# A nanobody interface on a Lachnospiraceae HTH domain-containing protein

A tyrosine on a β-strand, set among valines, an isoleucine and several lysines, distinguishes this site on the target, an HTH domain-containing protein from Lachnospiraceae. The binder is a 112-residue nanobody. All complexes described here are computed models, and the binding outcomes are predictions drawn from them rather than measurements.

Target sequence: MLGGITPKANKKERAKQLIYELAETNSVVKSEDIVNLAEEKGISKRTLENAKKELGIKGKRIGESWYWKLDEIVKP

Starting binder: EVQLVESGGGLVQAGGSLRLSCVASGITIMNDLLAWYRQPPGNERDWVATILGTSTDYADSVKGRFTVSRDNAKNTLYLQMNSLEPEDTATYYCWDFKYEIWGQGTLVTVSS

Structure prediction before any mutation:
């Protein structure tokens, strides 16, 4: 019997793919919204924030909310 | 060219209402972040309200009195201002996040 190791997508790579998908149609997203979407896909806030840092995404606070600027990220 | 033009400002008595418009050209506002700011005389420009998609946020000082909305067919952002107070006196600006541009502003004066 093969061992019970089922390959899972690298969570950081899954987070980066989510960000790339959003960036295809959005120049900006609300941080709260992308955190919620990632959670639905099993991606923790911490993993998402690490992907944000790796991709060089800048956050901007407007009033009491945070937004991610997606228009300058470099896609592979 | 990308341009934002505010209108609808004027003189109004306390307790009154005004509706400000911001007409965008050269961009569609549907999927962009747009905001209203205001600059009281002799003061810094302060955030008032933000809209992105259906999501809206407001400064505490205007919650319940001001409503931001948009009409995608007219490519126009609105600010409905009710129960106006003298401290709402300011030049009001719309601002676009993607292009980082401001309109020229529209003056609102609320008399007591």
């Amino acid at each position: 019997m093969l061992g019970g190791i089922t390959p899972k997508a690298n969570k950081k790579e899954r987070a980066k793919q989510l960000i790339y998908e959003l960036a295809e149609t959005n120049s900006v997203v609300k941080s709260e919204d992308i955190v919620n979407l990632a959670e639905e896909k099993g991606i923790s806030k911490r993993t998402l924030e690490n992907a944000k840092k790796e991709l060089g995404i800048k956050g901007k606070r407007i009033g009491e909310s945070w937004y991610w600027k997606l228009d300058e990220i470099v896609k592979p | 060219e990308v341009q934002l033009v505010e209108s609808g400002g004027g003189l109004v008595q306390a307790g009154g209402s005004l509706r400000l418009s911001c007409v965008a050209s050269g961009i569609t506002i549907m999927n962009d972040l747009l905001a209203w700011y205001r600059q009281p005389p002799g003061n810094e420009r302060d955030w008032v309200a933000t809209i992105l998609g259906t999501s809206t946020d407001y400064a505490d000082s205007v919650k319940g009195r001001f409503t931001v909305s948009r009409d995608n067919a007219k490519n126009t952002l609105y600010l409905q201002m009710n129960s106006l107070e003298p401290e709402d006196t300011a030049t009001y600006y719309c601002w676009d996040f993607k292009y980082e541009i401001w309109g020229q502003g529209t003056l609102v004066t609320v008399s007591s």

Numbering runs sequentially along each chain and follows no antibody scheme. Initially, binder L33 in CDR1 and L52 in CDR2 both rest against the target's tyrosine, Y67, while binder D57 hydrogen-bonds to it. Binder W47, W95 and F97 gather around target I62, and binder E100 pairs with target K69. Each mutant is made from, and compared with, the best design so far, called the reference.

## The hydrophobic patch around target Y67

With T50S and F97M, the binder is predicted to bind the target more tightly. Position 50 in CDR2 only grazes target I62 and Y67 in either form. In CDR3, methionine trades the ring's contact with target I62 for Y67 and adds a backbone hydrogen bond to K69, while binder K98 gains a hydrogen bond to target S27. A flexible chain may fit better here, although neither substitution is tested alone. Both enter the reference.

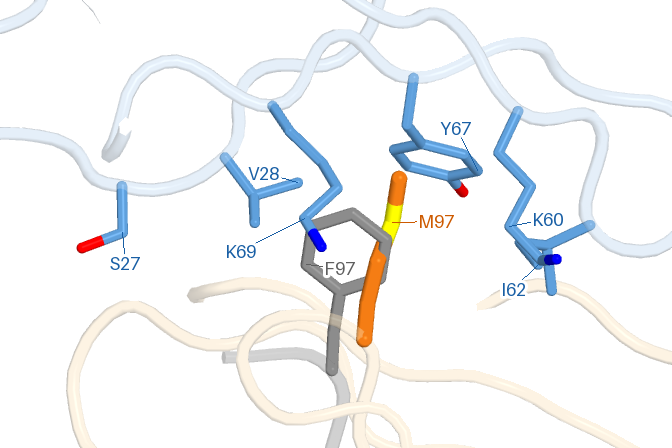
F97M beside target V28, I62, Y67 and K69, with the old side chain gray, the new one orange and target residues blue. Here and below, any dashes link polar atoms that lie close in one sampled model; only those that persist from model to model count as bonds in the text.

In the mutant carrying S50A and L52V, predicted binding diminishes. The shorter valine keeps target V28 and Y67 but no longer reaches V29, and alanine loses the serine's faint contact with Y67. Binder D57 also loses its hydrogen bond to that tyrosine. The smaller pair plausibly leaves the patch underfilled.

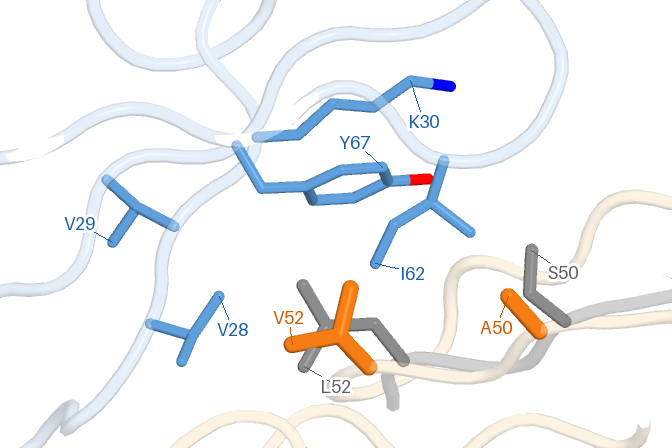
L52V and S50A beside target V28, V29, I62 and Y67.

Given L33I and L52F, the binder is expected to bind far less readily. Isoleucine adds target V28, but phenylalanine keeps only Y67, abandoning V28 and V29. Binder D57 loses its salt bridge to target K30 and its hydrogen bonds to S65 and Y67, suggesting that the altered packing displaces CDR2.

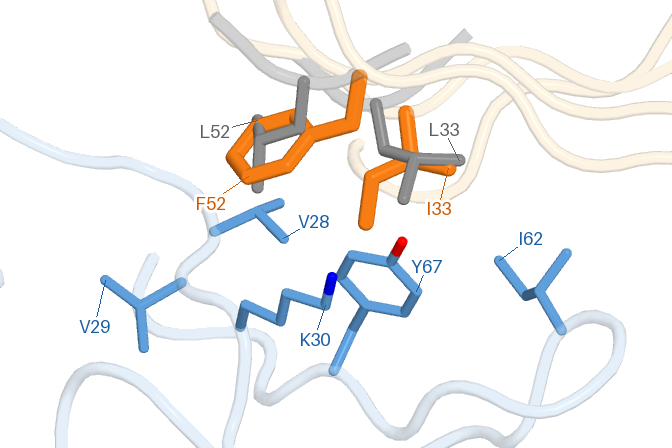
L33I and L52F beside target V28, V29, K30 and Y67.

Bearing L33N and L52I, the modelled binder binds far less strongly. Asparagine hydrogen-bonds to target S27 instead of covering I62 and Y67, and isoleucine exchanges target V29 for I62. A polar bond probably compensates poorly for lost nonpolar packing, though either substitution could be responsible.

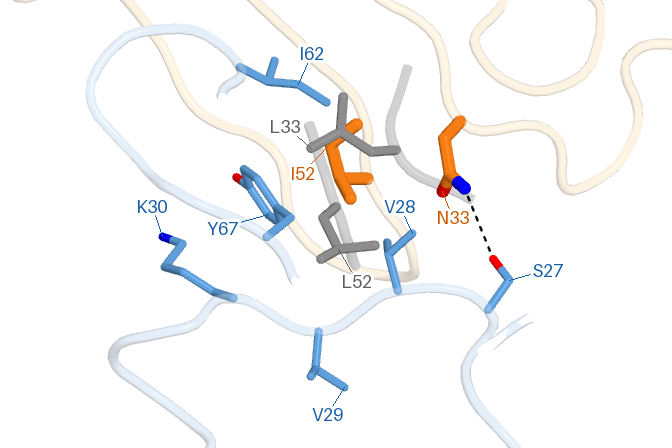
L52I and L33N beside target S27, V29, I62 and Y67.

Together, L52I and E100D are predicted to leave the binder bound far less tightly. Isoleucine retains only target V28, losing V29 and Y67, perhaps because it branches closer to the backbone than leucine. In CDR3, aspartate is one methylene shorter than glutamate and fails to keep the salt bridge to target K69.

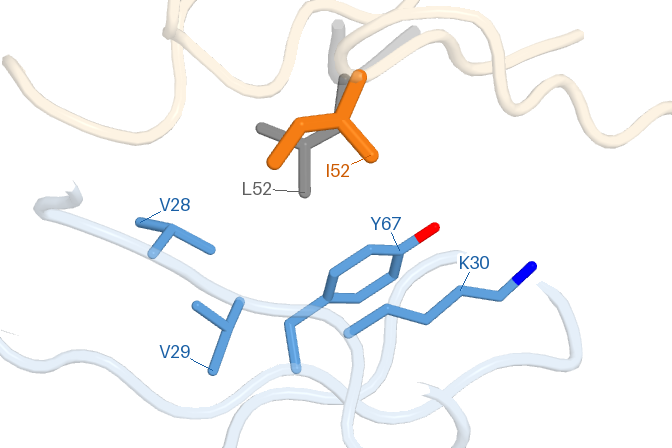
L52I beside target V28, V29, K30 and Y67.

## The lysines bordering the patch

With S50T and M97E, the binder appears in the model to bind about as tightly. Glutamate gives up packing against target V28 and Y67 but forms salt bridges with K60 and K69, while binder K98 leaves target S27. Charge pairing seems to offset the lost contacts. The reference keeps S50 and M97.

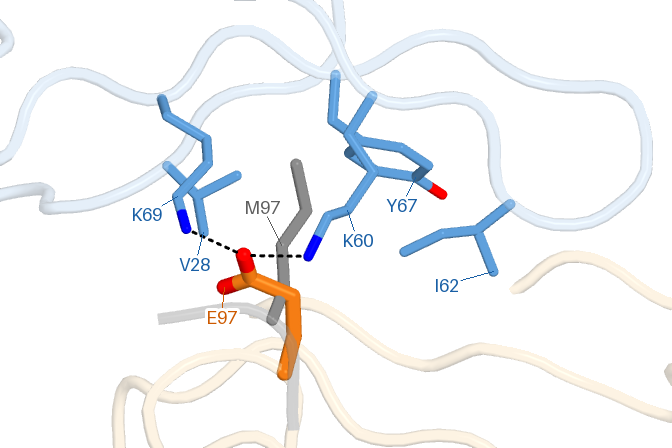
M97E beside target V28, K60, Y67 and K69.

In the mutant combining D57E and M97E, predicted binding is preserved. Binder E97 again pairs with target K60 and K69. In CDR2, E57 keeps the hydrogen bond to target S65 but loses the links to K30 and Y67, which therefore seem dispensable in this setting. Neither substitution is carried forward.

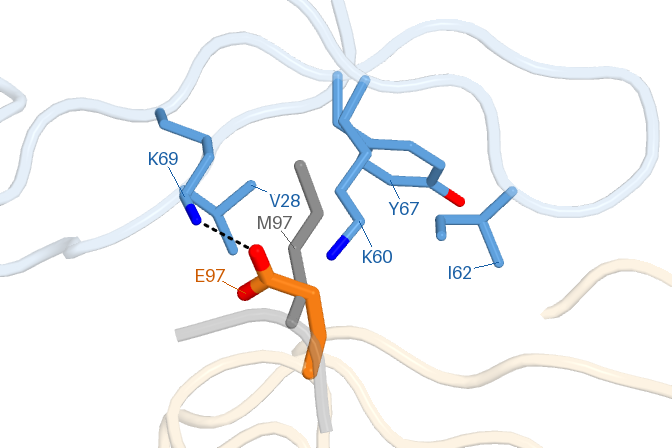
M97E among target K60, I62, Y67 and K69.

Given S50T and L52Y, the binder is expected to bind less readily. Tyrosine keeps all of leucine's partners and adds target K30, yet hydrogen bonds disappear between binder D57 and target Y67 and between binder K98 and target S27. Accommodating the larger ring may cost more than its added contact returns.

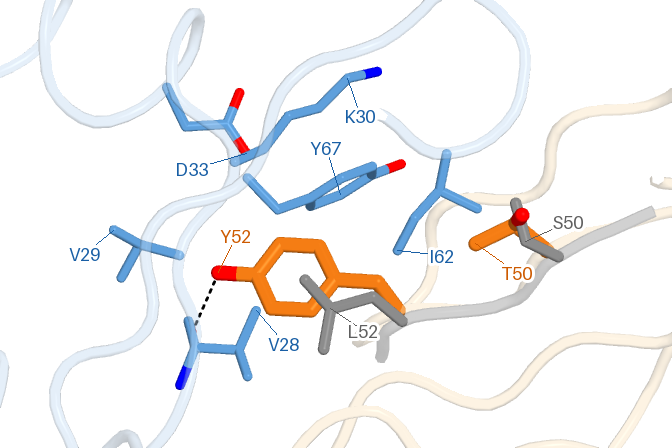
L52Y and S50T beside target V28, V29, K30 and Y67.

Bearing D32R and E100Q, the modelled binder binds less strongly. Binder D32 only skims target V28, and arginine finds no stable partner. Glutamine has glutamate's length without its charge, and the salt bridge to target K69 gives way to a glancing contact with K60. Taken with the E100D mutant, this suggests that position 100 needs both reach and negative charge.

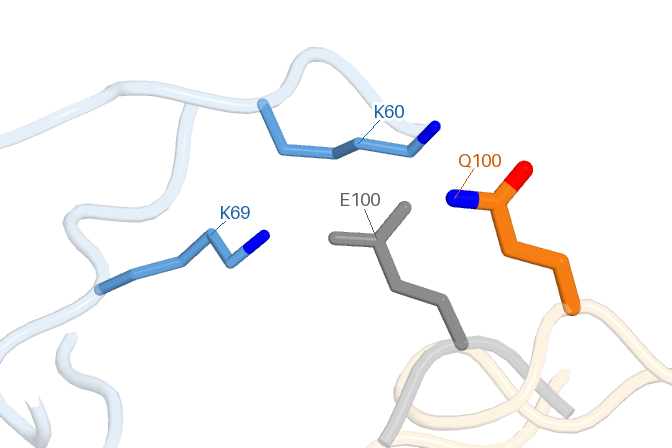
E100Q beside target K60 and K69.

## The surface around target I62

The pair W95Y and M97L is predicted to leave the binder bound more tightly. Tyrosine stays against target I62 while releasing K60. Leucine keeps target V28, K60 and Y67 and adds I62, although methionine's contacts with K69 lapse. A smaller ring and a branched aliphatic chain may fit together better in CDR3, but their contributions cannot be separated. Both join S50 in the reference.

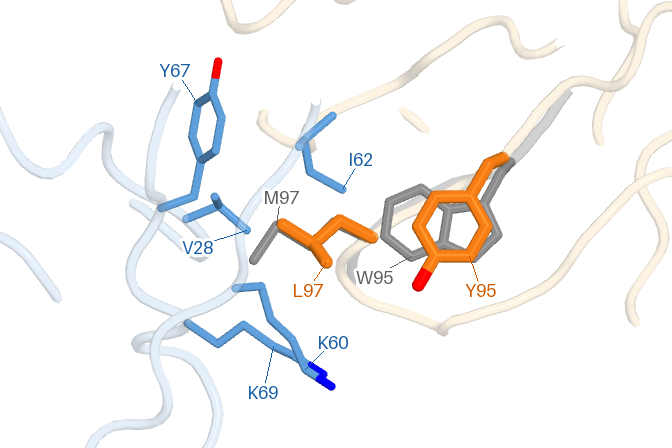
M97L and W95Y beside target V28, K60, I62 and Y67.

With L33V and L97F, the binder is predicted to bind less tightly. Valine still meets target I62 and Y67, and phenylalanine adds packing and a backbone hydrogen bond at K69. However, binder Y95 loses target I62. The ring may crowd its neighbor, or the shorter valine may pack more loosely.

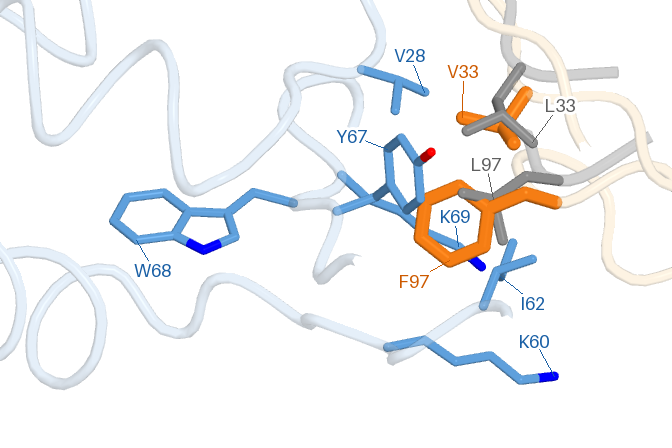
L97F and L33V beside target I62, Y67 and K69.

In the mutant carrying L33K and D57L, predicted binding falls sharply. The complex cannot be modelled reliably, so the new contacts are unknown. Lysine would bring charge to where leucine covers target I62 and Y67, a likely penalty, and leucine at 57 cannot form the salt bridge to target K30.

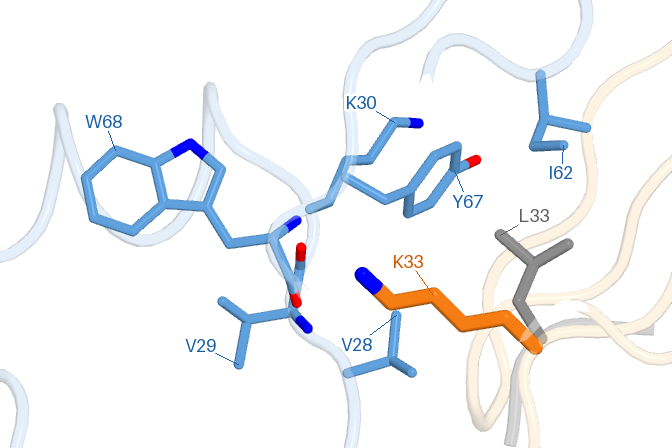
L33K laid onto the reference pose, beside target V28, I62 and Y67.

Given S55G and Y95R, the binder is expected to bind far less readily. Glycine removes only a marginal contact with target K30, though it may also loosen CDR2. Arginine loses the ring's packing against target I62 and brings positive charge close to K60. Repulsion could explain why binder L97 also leaves target Y67 and binder K98 loses its hydrogen bonds.

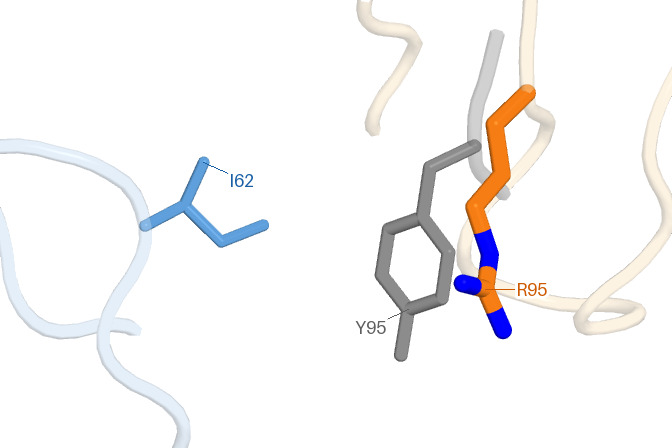
Y95R beside target I62.

## The polar rim

Bearing S55P and D57E, the modelled binder binds with essentially unchanged strength. Proline makes no lasting contact, while glutamate keeps the salt bridge to target K30 and adds a hydrogen bond to S65. That bond brings no evident net gain, and the reference stands.

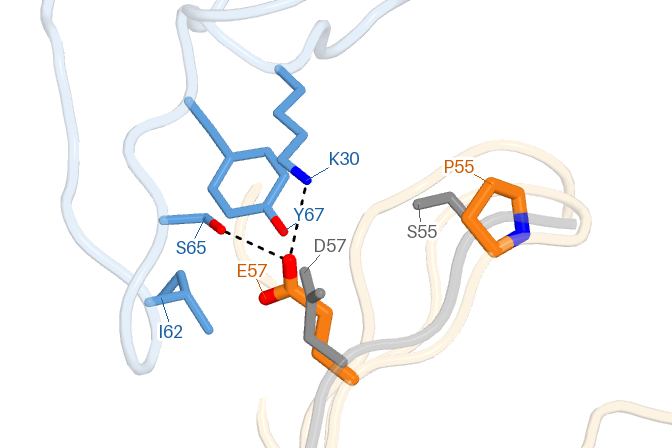
D57E and S55P beside target K30, S65 and Y67.

Together, D57Q and K98V are predicted to leave the binder bound about as tightly. Glutamine replaces the salt bridge to target K30 with a hydrogen bond to S65. Valine loses lysine's hydrogen bond to target S27 but still lies against S27 and D71, adds V28 and keeps the backbone bond to K69. Neither charge appears essential, and neither substitution is retained.

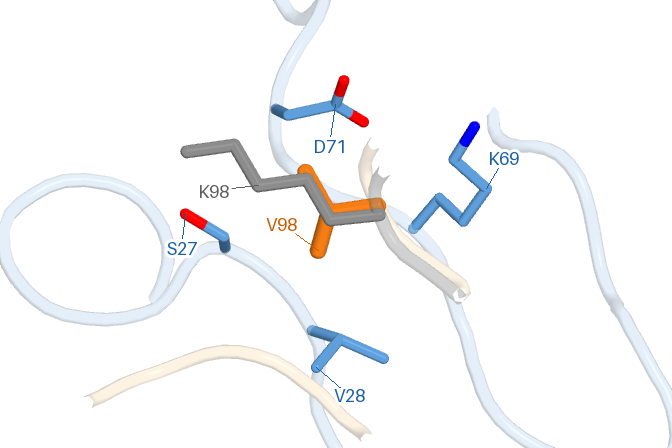
K98V beside target S27, V28, K69 and D71.

With N31L and A35H, the binder is predicted to bind far less tightly. In the reference, binder N31 brushes target T25, S27 and V28, and binder A35 just reaches target I62. No dependable arrangement emerges for the mutant, so contacts cannot explain the loss.

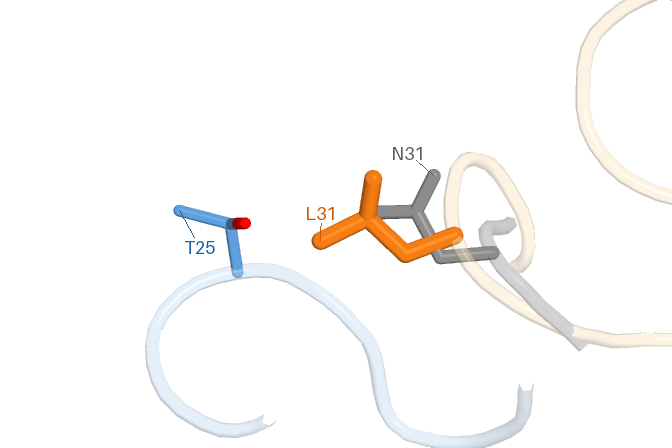
N31L beside target T25.

In the mutant combining N31L and S55Q, predicted binding is preserved. Leucine touches target T25, S27 and V28 as lightly as asparagine does, and glutamine hydrogen-bonds to target D33. Tolerance of N31L here points to A35H as the likelier cause of the preceding loss, perhaps because histidine lacks room. The reference is unchanged.

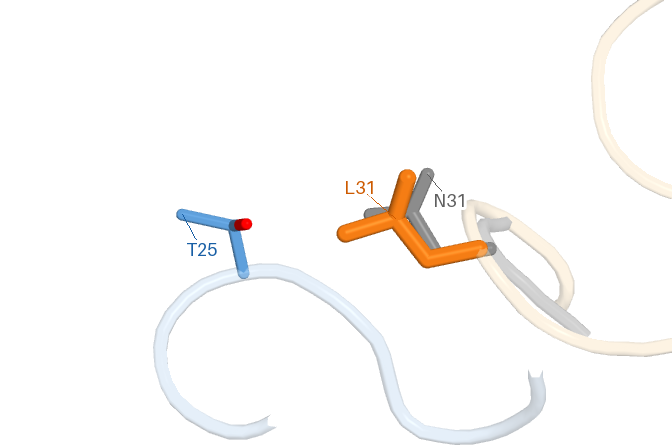
N31L shown with target T25.

Given I29S and D57E, the binder is expected to bind more readily. Glutamate again pairs with target K30 and adds a hydrogen bond to S65. Binder position 29 has no stable contact before or after, but nearby binder M30 now rests against target T25 and N26, and binder N31 hydrogen-bonds to N26. Since earlier mutants containing D57E show no gain, serine may help by letting CDR1 settle differently, although it is not tested alone. Both substitutions are kept.

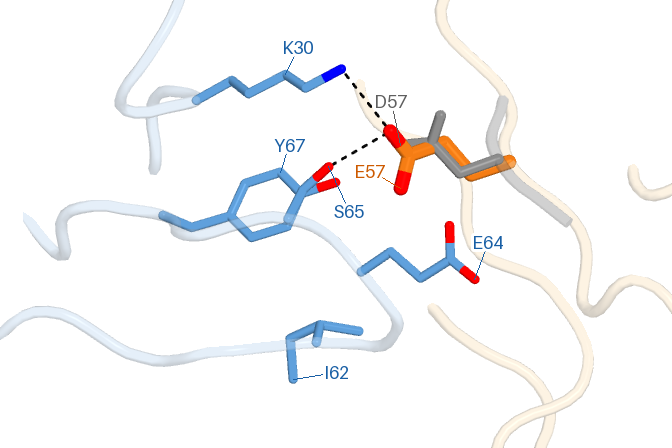
D57E beside target K30, E64, S65 and Y67.

## The interface as a whole

This last reference is the best design overall. It carries I29S, T50S, D57E, W95Y and F97L, and its predicted binding is far better than that of the starting binder. The interface is modelled with confidence, although binder D60 lies near the similarly charged target E64.

Final binder: EVQLVESGGGLVQAGGSLRLSCVASGITSMNDLLAWYRQPPGNERDWVASILGTSTEYADSVKGRFTVSRDNAKNTLYLQMNSLEPEDTATYYCYDLKYEIWGQGTLVTVSS

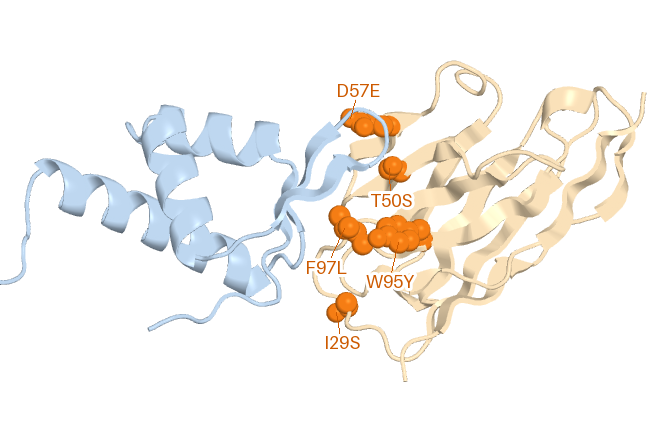
The final complex, with the target pale blue, the binder pale orange and side chains that differ from the start as orange spheres.

The predictions favor a closely fitted nonpolar cover over target V28, V29, I62 and Y67, supplied by leucines at binder positions 33, 52 and 97 and a tyrosine at 95. Shape appears to matter as well as hydrophobicity, since every mutant that replaces L33 or L52 fares worse, though always with a second substitution present. Position 97 is more permissive, and glutamate there roughly matches methionine, apparently by engaging the target's lysines.

Around this center, the predictions favor glutamate at binder position 100 to reach target K69, a polar side chain at 57 facing target K30 and S65, and a CDR1 that lies against target T25 and N26. Binder positions 31, 55 and 98 accept some variation. The changes they discourage are polar or charged residues at 33, rings or β-branched chains at 52, positive charge at 95 beside target K60, a shortened or neutralized side chain at 100 and, more tentatively, bulk at 35.